# Tuning an antibody against a LysR-type helix-turn-helix protein

The starting design is an antibody Fv set against a largely helical patch of an HTH lysR-type domain-containing protein from Lactobacillus. Every structure and binding outcome here comes from computer prediction, not from experiment.

Target: MNDPDIMLNYLETLLKESNFTRAAEHLYISQPYLTQLIKRVEKKLGTTIINRDKVPFTLTESGQIYYQYLEC

Starting design: VH: QVQLQESGPGLVAPSQSLSITCTVSGFSLTEYDVNWVRQPPGKGLEWLGMIDDDGNTYYNSALKSRLSISKDNSKSQVFLKMNSLHTDDTARYYCARLDVNGLDYWGQGTTLTVSS VL: DIVLTQSPASLSASVGETVTITCRASGNVRNAVAWYQQKQGKSPQLLVYYADDLKDGVPSRFSGSGSGTQYSLKINSLQPDDFGSYYCQHGYSDSFTFGGGTKLEIK

The predicted pose of the binder on its target:
Amino acid sequence: MNDPDIMLNYLETLLKESNFTRAAEHLYISQPYLTQLIKRVEKKLGTTIINRDKVPFTLTESGQIYYQYLEC
Amino acid sequence: QVQLQESGPGLVAPSQSLSITCTVSGFSLTEYDVNWVRQPPGKGLEWLGMIDDDGNTYYNSALKSRLSISKDNSKSQVFLKMNSLHTDDTARYYCARLDVNGLDYWGQGTTLTVSS
Amino acid sequence: DIVLTQSPASLSASVGETVTITCRASGNVRNAVAWYQQKQGKSPQLLVYYADDLKDGVPSRFSGSGSGTQYSLKINSLQPDDFGSYYCQHGYSDSFTFGGGTKLEIK
């Protein structure tokens, strides 16, 4: 089980940096780990949570719902 | 259907180079990472490296100086090169798809024998 | 580099028994652990990813658990088809190394 506070920090850092490599460096984790962790969340939800097509990265509608869930 | 298939030379002399091709179908190389894994006869699995969906490569640190992984997204092919072969490189070589921290589909593997 | 130490290296058990295989990492791998089954002469097959997520189609008598540096694969009610080799793998660092393997044999 992922700690919601840790997941919030990862997601916020990823959105702020809008770059997986730079976010992972800031979080002191590997870039492959961060990428696979986001993919795990997306697989469990059955939908994407981050729009990566353009910079800056933004949350999808499902991503916004997930983010609010983590805050509770 | 997701499939991966390795194709390689079978037999190579020591000090030569290895080239193995992984041909994939049923998924896009722009969406999934592909890993290379080998298994010497009667021994365990050894991770060699991977190429991610963006084309970044990661290598087993013990083998990094001899390995090169590349891909051609349009041909659905991933390539493994290994230089300066030794008899200890004799193994079955697999490619496998990474999905969510797990190698969910594997090729059948291709055997490489390094012998004089 | 994170080293995975798998135990036991081999194990004999009877059909119907419950067995547990362990994987100790030399550093925290934050649940980025997968488990594979390999039957003789076949390619490995994924059983569990991210420590405790069962791959679709894998029987529920398989389960993964653990956190930090200690991870386990449990097989309840062992079946004849379960004999073979089992491997753990981590995907936390820039390297996705495997454990040394556990050979599960019929008693």
């Amino acid at each position: 089980m992922n700690d919601p506070d840790i997941m919030l920090n990862y997601l916020e850092t990823l959105l702020k940096e809008s770059n997986f490599t730079r976010a992972a460096e800031h979080l002191y984790i590997s870039q492959p780990y961060l990428t696979q962790l986001i993919k795990r969340v997306e697989k469990k939800l059955g939908t994407t949570i981050i729009n990566r097509d353009k910079v800056p990265f933004t949350l999808t509608e499902s991503g916004q719902i997930y983010y609010q869930y983590l805050e509770c | 259907q997701v499939q991966l298939q390795e194709s390689g030379p079978g037999l190579v002399a020591p000090s030569q180079s290895l080239s193995i091709t992984c041909t994939v179908s049923g998924f896009s190389l722009t969406e999934y990472d592909v890993n290379w894994v080998r298994q010497p006869p009667g021994k365990g699995l050894e991770w060699l490296g991977m190429i991610d969906d963006d084309g970044n490569t990661y290598y087993n640190s013990a083998l990094k100086s001899r390995l090169s992984i590349s891909k051609d997204n349009s041909k659905s092919q991933v390539f493994l090169k290994m230089n300066s072969l030794h008899t200890d490189d004799t193994a079955r070589y697999y490619c496998a798809r990474l999905d969510v921290n797990g190698l969910d589909y594997w090729g059948q593997g291709t055997t490489l024998t390094v012998s004089s | 580099d994170i080293v995975l130490t798998q135990s036991p290296a081999s194990l004999s058990a009877s059909v119907g028994e419950t067995v547990t295989i362990t994987c100790r990492a030399s550093g925290n791998v934050r649940n980025a652990v997968a488990w594979y089954q390999q039957k003789q002469g076949k390619s490995p097959q994924l059983l569990v990813y991210y420590a405790d997520d069962l791959k679709d189609g894998v029987p529920s008598r398989f389960s993964g658990s653990g956190s930090g540096t200690q991870y386990s694969l449990k097989i309840n009610s062992l079946q004849p088809d379960d004999f073979g080799s089992y491997y753990c793998q981590h995907g936390y660092s820039d390297s996705f190394t495997f454990g040394g393997g556990t050979k599960l044999e019929i008693k």

Numbering runs sequentially along each chain. Heavy-chain CDR-H3 lies against the target's Gln36, Lys39, Arg40 and Lys43, while heavy-chain Met50 and Tyr58 and light-chain Phe96 cover target Pro32. Light-chain Arg30, Ala32, Tyr50 and Tyr92 surround target Tyr33, and aspartates from both chains pair with the target's basic residues. Each trial is compared with the reference, the best design so far.

## 1. Heavy-chain Asp99→Glu and Val100→Pro

With Asp99→Glu and Val100→Pro in CDR-H3, the design is expected to be a much weaker binder. Asp99 forms a salt bridge with target Lys43, and Val100 hydrogen-bonds to target Gln36 through its backbone. The variant has no reliable placement. Proline restricts the backbone and lacks an amide hydrogen, so it may disrupt the loop, though the longer glutamate could contribute.

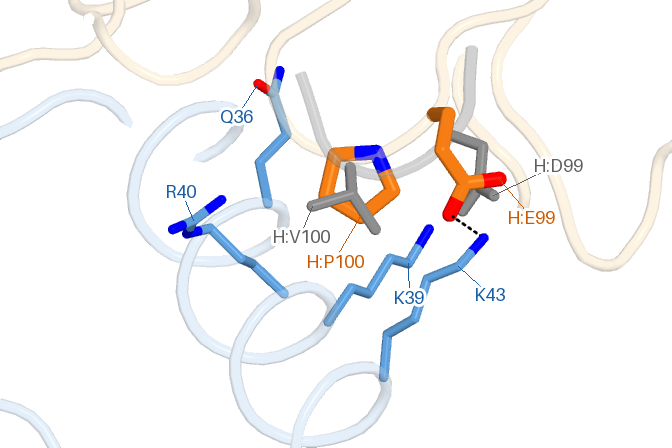
Heavy-chain Asp99→Glu and Val100→Pro near target Gln36, Lys39, Arg40 and Lys43, with old side chains gray, new ones orange and target residues blue. Throughout, dashed lines are the polar contacts of just the one model drawn; some don't hold up in repeat predictions, and the text doesn't count them.

## 2. Light-chain Asp53→Trp and Ser93→Arg

Asp53→Trp and Ser93→Arg together are expected to give a much weaker binder. In CDR-L2, Asp53 pairs with target Arg40 and Lys44, whereas Ser93 in CDR-L3 only grazes target Ser30. No convincing complex emerges. Exchanging a well-paired acid for a bulky neutral ring is the likelier cause, but the two mutations are not separated.

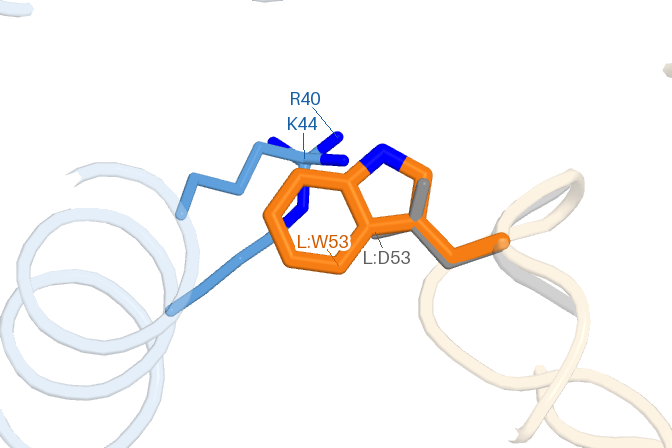
Light-chain Asp53→Trp beside target Arg40 and Lys44, overlaid on the earlier design's pose.

## 3. Heavy-chain Tyr58→Phe and Leu98→Ile

The variant carrying Tyr58→Phe and Leu98→Ile is expected to be a comparable binder. In CDR-H2, Phe58 still rests on target Pro32 but lacks the hydroxyl that bonds to Gln31. Ile98 loses leucine's contact with target Gln36, and neighboring Val100 loses contacts too. New ones from heavy-chain Asn101 and light-chain Tyr49 and Gly91 may compensate. The reference stays.

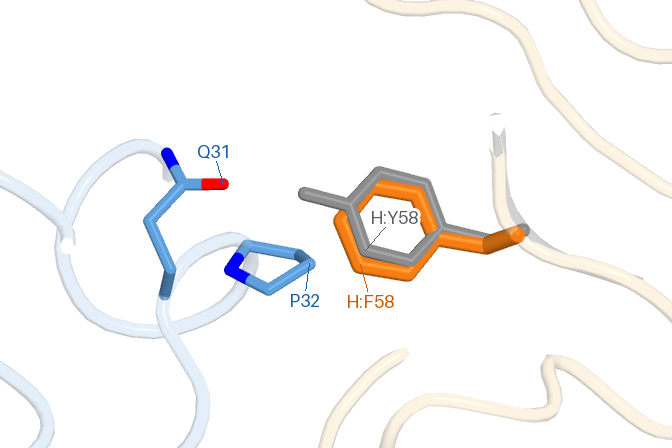
Heavy-chain Tyr58→Phe with target Gln31 and Pro32.

## 4. Light-chain Asn31→Phe

Asn31→Phe in CDR-L1 is expected to make a stronger binder. The asparagine hardly reaches target Met1, while phenylalanine lies against both Met1 and Asn2. Heavy-chain Asn101 also settles against target Gln36. The larger, nonpolar ring probably helps by covering underused surface at the target's N-terminus. This variant becomes the reference.

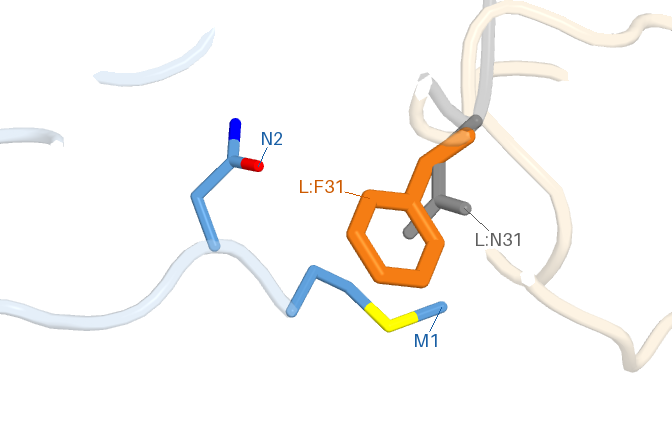
Light-chain Asn31→Phe with target Met1 and Asn2.

## 5. Light-chain Tyr49→Glu

The framework mutation Tyr49→Glu is expected to yield a much weaker binder. Tyrosine only brushes target Lys43, and glutamate brushes Arg40 and Lys43 without forming a salt bridge. Meanwhile, heavy-chain Glu31, Leu98 and Val100 lose contacts. The ring may support the neighboring CDR-H3, a role an acid would not fill despite the positive charges nearby.

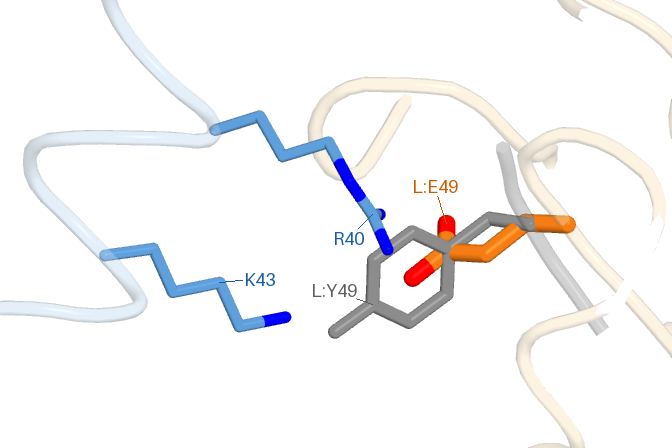
Light-chain Tyr49→Glu near target Arg40 and Lys43.

## 6. Heavy-chain Asp54→Arg and light-chain Arg30→Asn

Combining Asp54→Arg with Arg30→Asn gives what is expected to be an equally good binder. Heavy-chain position 54 makes no lasting contact either way. In CDR-L1, Asn30 keeps arginine's packing and backbone bond to target Tyr33 and adds hydrogen bonds to Asn2 and Tyr33. Light-chain Ser93 loses its backbone bond to target Ser30, perhaps offsetting the gain. Neither mutation is kept.

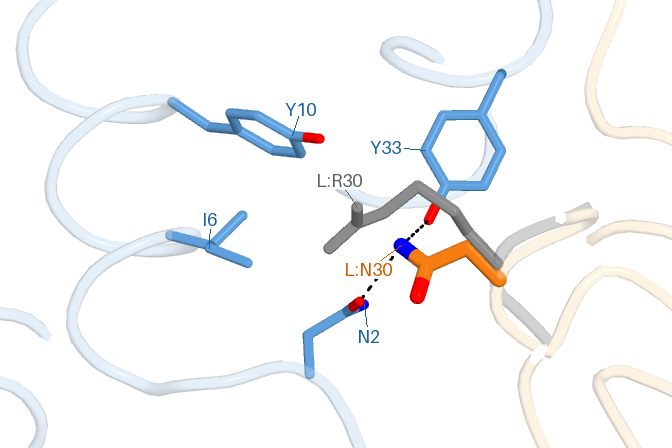
Light-chain Arg30→Asn among target Asn2, Ile6, Tyr10 and Tyr33.

## 7. Light-chain Tyr92→Asn

Tyr92→Asn in CDR-L3 is expected to leave a much weaker binder. The tyrosine packs against target Tyr33 while its backbone bonds to Ser30. With asparagine, the antibody cannot be placed with confidence. A small amide offers little of a ring's flat surface, which suggests that this aromatic contact anchors the light chain.

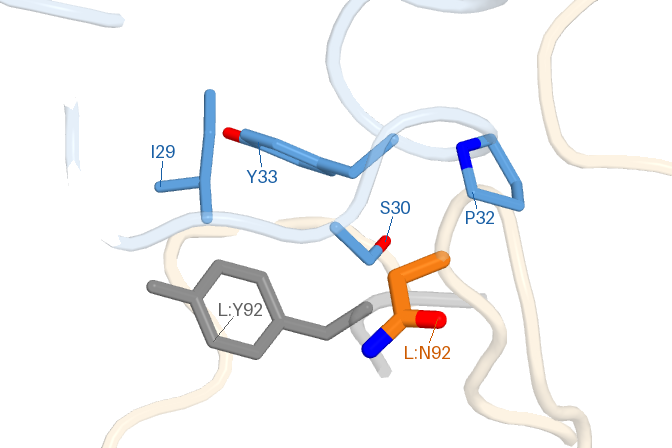
Light-chain Tyr92→Asn near target Ile29, Ser30, Pro32 and Tyr33, overlaid on the earlier design's pose.

## 8. Heavy-chain Asn101→Gly and light-chain Ser93→Thr

With Asn101→Gly and Ser93→Thr, the design is expected to be a stronger binder. Gly101 keeps the backbone bond to target Gln36 but gives up packing against it. Thr93 only skims target Ser30, to which serine makes a backbone bond. These losses do not explain the gain. Glycine may let CDR-H3 sit more comfortably, though neither mutation can be credited alone. Both enter the reference.

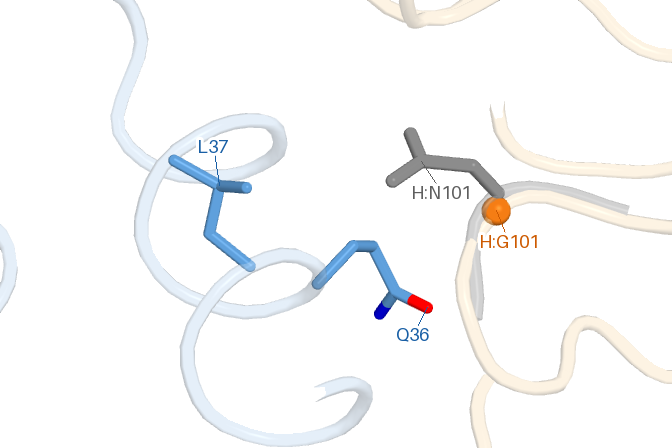
Heavy-chain Asn101→Gly with target Gln36 and Leu37.

## 9. Light-chain Arg30→Val

A weaker binder is expected from Arg30→Val. Valine retains the packing and backbone bond to target Tyr33, but neighboring Phe31 loses touch with target Asn2, and heavy-chain Asp53 gains a salt bridge to target Arg52. Since asparagine is tolerated in trial 6, the trouble may be valine's branched, nonpolar side chain more than the missing charge.

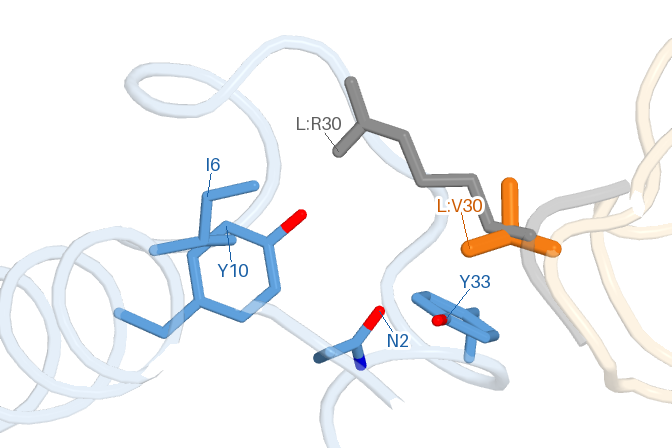
Light-chain Arg30→Val among target Asn2, Ile6, Tyr10 and Tyr33.

## 10. Heavy-chain Tyr58→Phe

Tyr58→Phe on its own is expected to be a similar binder to the reference. As in trial 3, the hydrogen bond to target Gln31 disappears while the ring stays on Pro32. The hydroxyl thus seems to add little, perhaps because water can replace it. Tyrosine is retained.

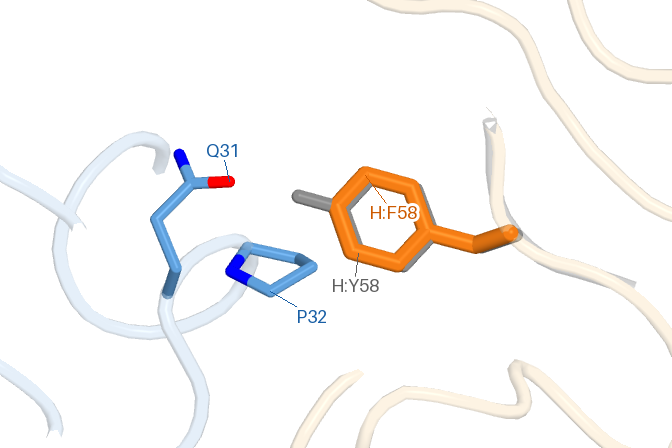
Heavy-chain Tyr58→Phe beside target Gln31 and Pro32.

## 11. Light-chain Arg30→Glu and Tyr50→Thr

The pair Arg30→Glu and Tyr50→Thr is expected to produce a much weaker binder. Glu30 keeps the backbone bond to target Tyr33 but no longer packs against it. In CDR-L2, Tyr50 spans target Met1, Leu37 and Arg40 and bonds to Asn2, whereas threonine reaches only Arg40, albeit with a hydrogen bond. Light-chain Thr93 gains a backbone bond to target Ser30, but the lost packing at both positions probably outweighs it.

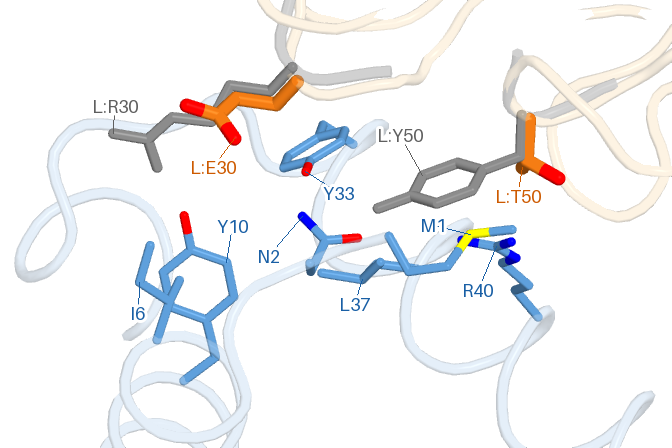
Light-chain Arg30→Glu and Tyr50→Thr with target Met1, Asn2, Tyr33, Leu37 and Arg40.

## 12. Heavy-chain Tyr32→Lys and light-chain Tyr50→Lys

Tyr32→Lys with Tyr50→Lys is expected to be a much weaker binder. Heavy-chain Tyr32, in CDR-H1, has no steady partner on the target, while Lys50 replaces the broadly packed ring and would bring positive charge near target Arg40. No dependable pose is found. Position 50 is the natural suspect, though Tyr32 could matter for loop shape.

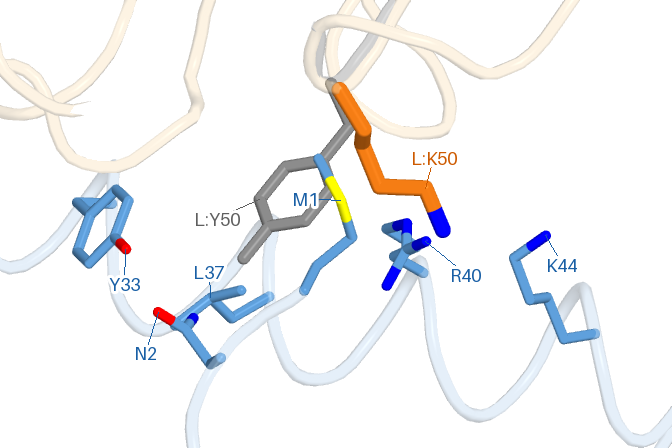
Light-chain Tyr50→Lys near target Met1, Asn2, Leu37 and Arg40, overlaid on the earlier design's pose.

## 13. Heavy-chain Val100→Gly and light-chain Gly91→Ser

Val100→Gly and Gly91→Ser are expected to make the design a stronger binder. Gly100 gives up packing on target Lys39, Arg40 and Lys43 but preserves the backbone bond to Gln36. Light-chain position 91 only grazes target Tyr33, before and after. Heavy-chain Asp104 now forms a salt bridge with target Lys43, and light-chain Tyr49 packs against Arg40 and Lys43. Removing valine may make room for these contacts, although serine's share is unknown. The reference takes both mutations.

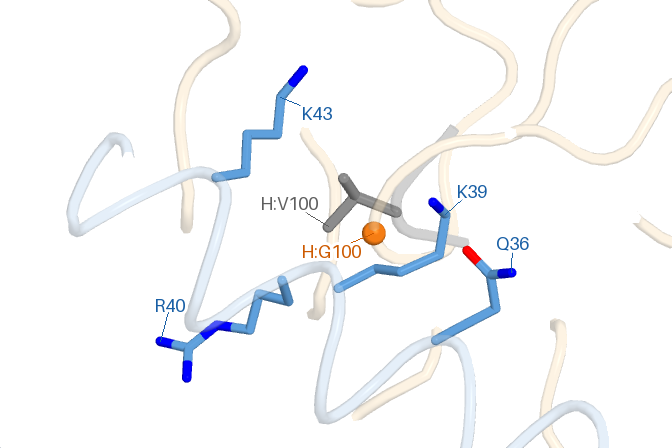
Heavy-chain Val100→Gly with target Gln36, Lys39, Arg40 and Lys43.

## 14. Heavy-chain Asp54→Ser

After Asp54→Ser in CDR-H2, the design is expected to be about as strong a binder as before. Neither side chain holds a contact with the target. Together with trial 6, this suggests the position is fairly indifferent to charge. The reference is unchanged.

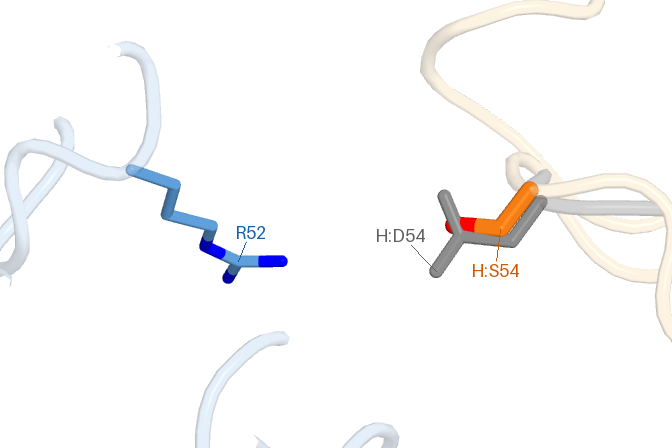
Heavy-chain Asp54→Ser with target Arg52.

## 15. Light-chain Asp52→Glu and Tyr92→Arg

A much weaker binder is expected when Asp52→Glu accompanies Tyr92→Arg. Asp52 in CDR-L2 rests against target Met1, and Tyr92 engages target Tyr33 and Ser30. The variant's position on the target is uncertain. Trial 7 points to the lost ring as the likely cause, though an effect of Glu52 cannot be excluded.

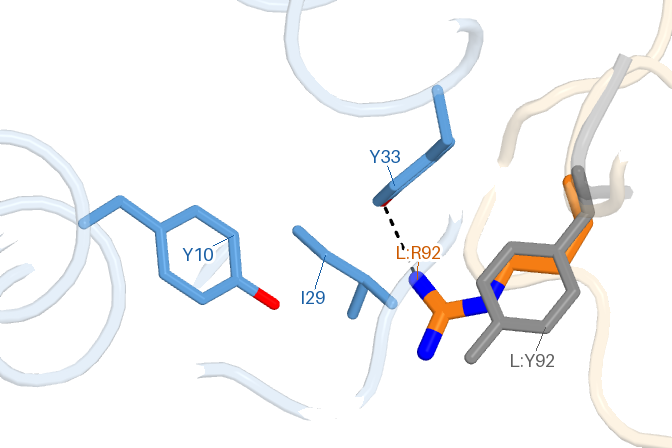
Light-chain Tyr92→Arg with target Tyr10, Ile29 and Tyr33.

## 16. Heavy-chain Glu31→Leu and Gly101→Lys

Glu31→Leu plus Gly101→Lys is expected to give a much weaker binder. Glu31 in CDR-H1 makes a backbone bond to target Lys39, as Gly101 does to Gln36. The variant finds no trustworthy pose. Lysine may crowd the loop against a basic helix, and losing glutamate makes the antibody more positive still, so either could contribute.

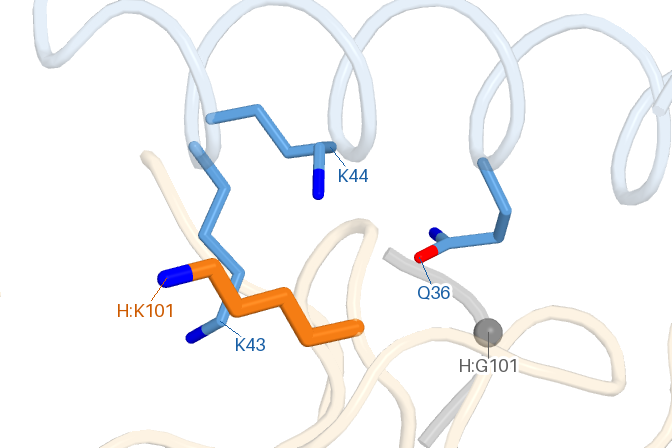
Heavy-chain Gly101→Lys near target Gln36, Lys43 and Lys44, overlaid on the earlier design's pose.

## The best design

The reference from trial 13 is the best overall. It carries heavy-chain Val100→Gly and Asn101→Gly and light-chain Asn31→Phe, Gly91→Ser and Ser93→Thr. It has a confidently predicted interface and is expected to be a much stronger binder than the starting design.

Final design: VH: QVQLQESGPGLVAPSQSLSITCTVSGFSLTEYDVNWVRQPPGKGLEWLGMIDDDGNTYYNSALKSRLSISKDNSKSQVFLKMNSLHTDDTARYYCARLDGGGLDYWGQGTTLTVSS VL: DIVLTQSPASLSASVGETVTITCRASGNVRFAVAWYQQKQGKSPQLLVYYADDLKDGVPSRFSGSGSGTQYSLKINSLQPDDFGSYYCQHSYTDSFTFGGGTKLEIK

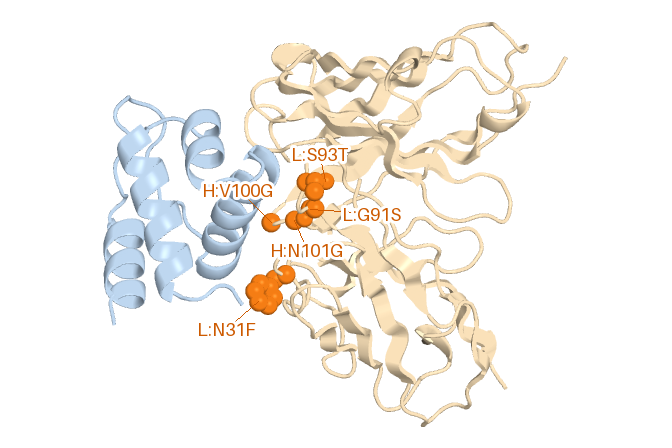
The whole final complex, with the target pale blue, the binder pale orange and side chains that differ from the start as orange spheres.

## What this target wants

The predictions favor aromatic side chains on the light chain: Tyr92 against target Tyr33, Tyr50 across Met1, Leu37 and Arg40, Phe31 over the N-terminus, and Tyr49 beside Arg40 and Lys43. Light-chain position 30 appears to accept arginine or asparagine better than valine. Heavy-chain position 58 covers target Pro32 with either tyrosine or phenylalanine.

At target Gln36, they favor a compact CDR-H3 that bonds through its backbone, with glycines at heavy-chain 100 and 101, although each arrived with a second mutation. The basic helix is met by acids placed to pair: heavy-chain Asp99 and Asp104 with target Lys43, and light-chain Asp53 with Arg40 and Lys44.

The predictions argue against replacing light-chain tyrosines 49, 50 and 92 with small or charged residues, even an acid near the basic patch. On evidence from paired mutations only, they also discourage proline at heavy-chain 100, lysine at heavy-chain 101 and loss of light-chain Asp53.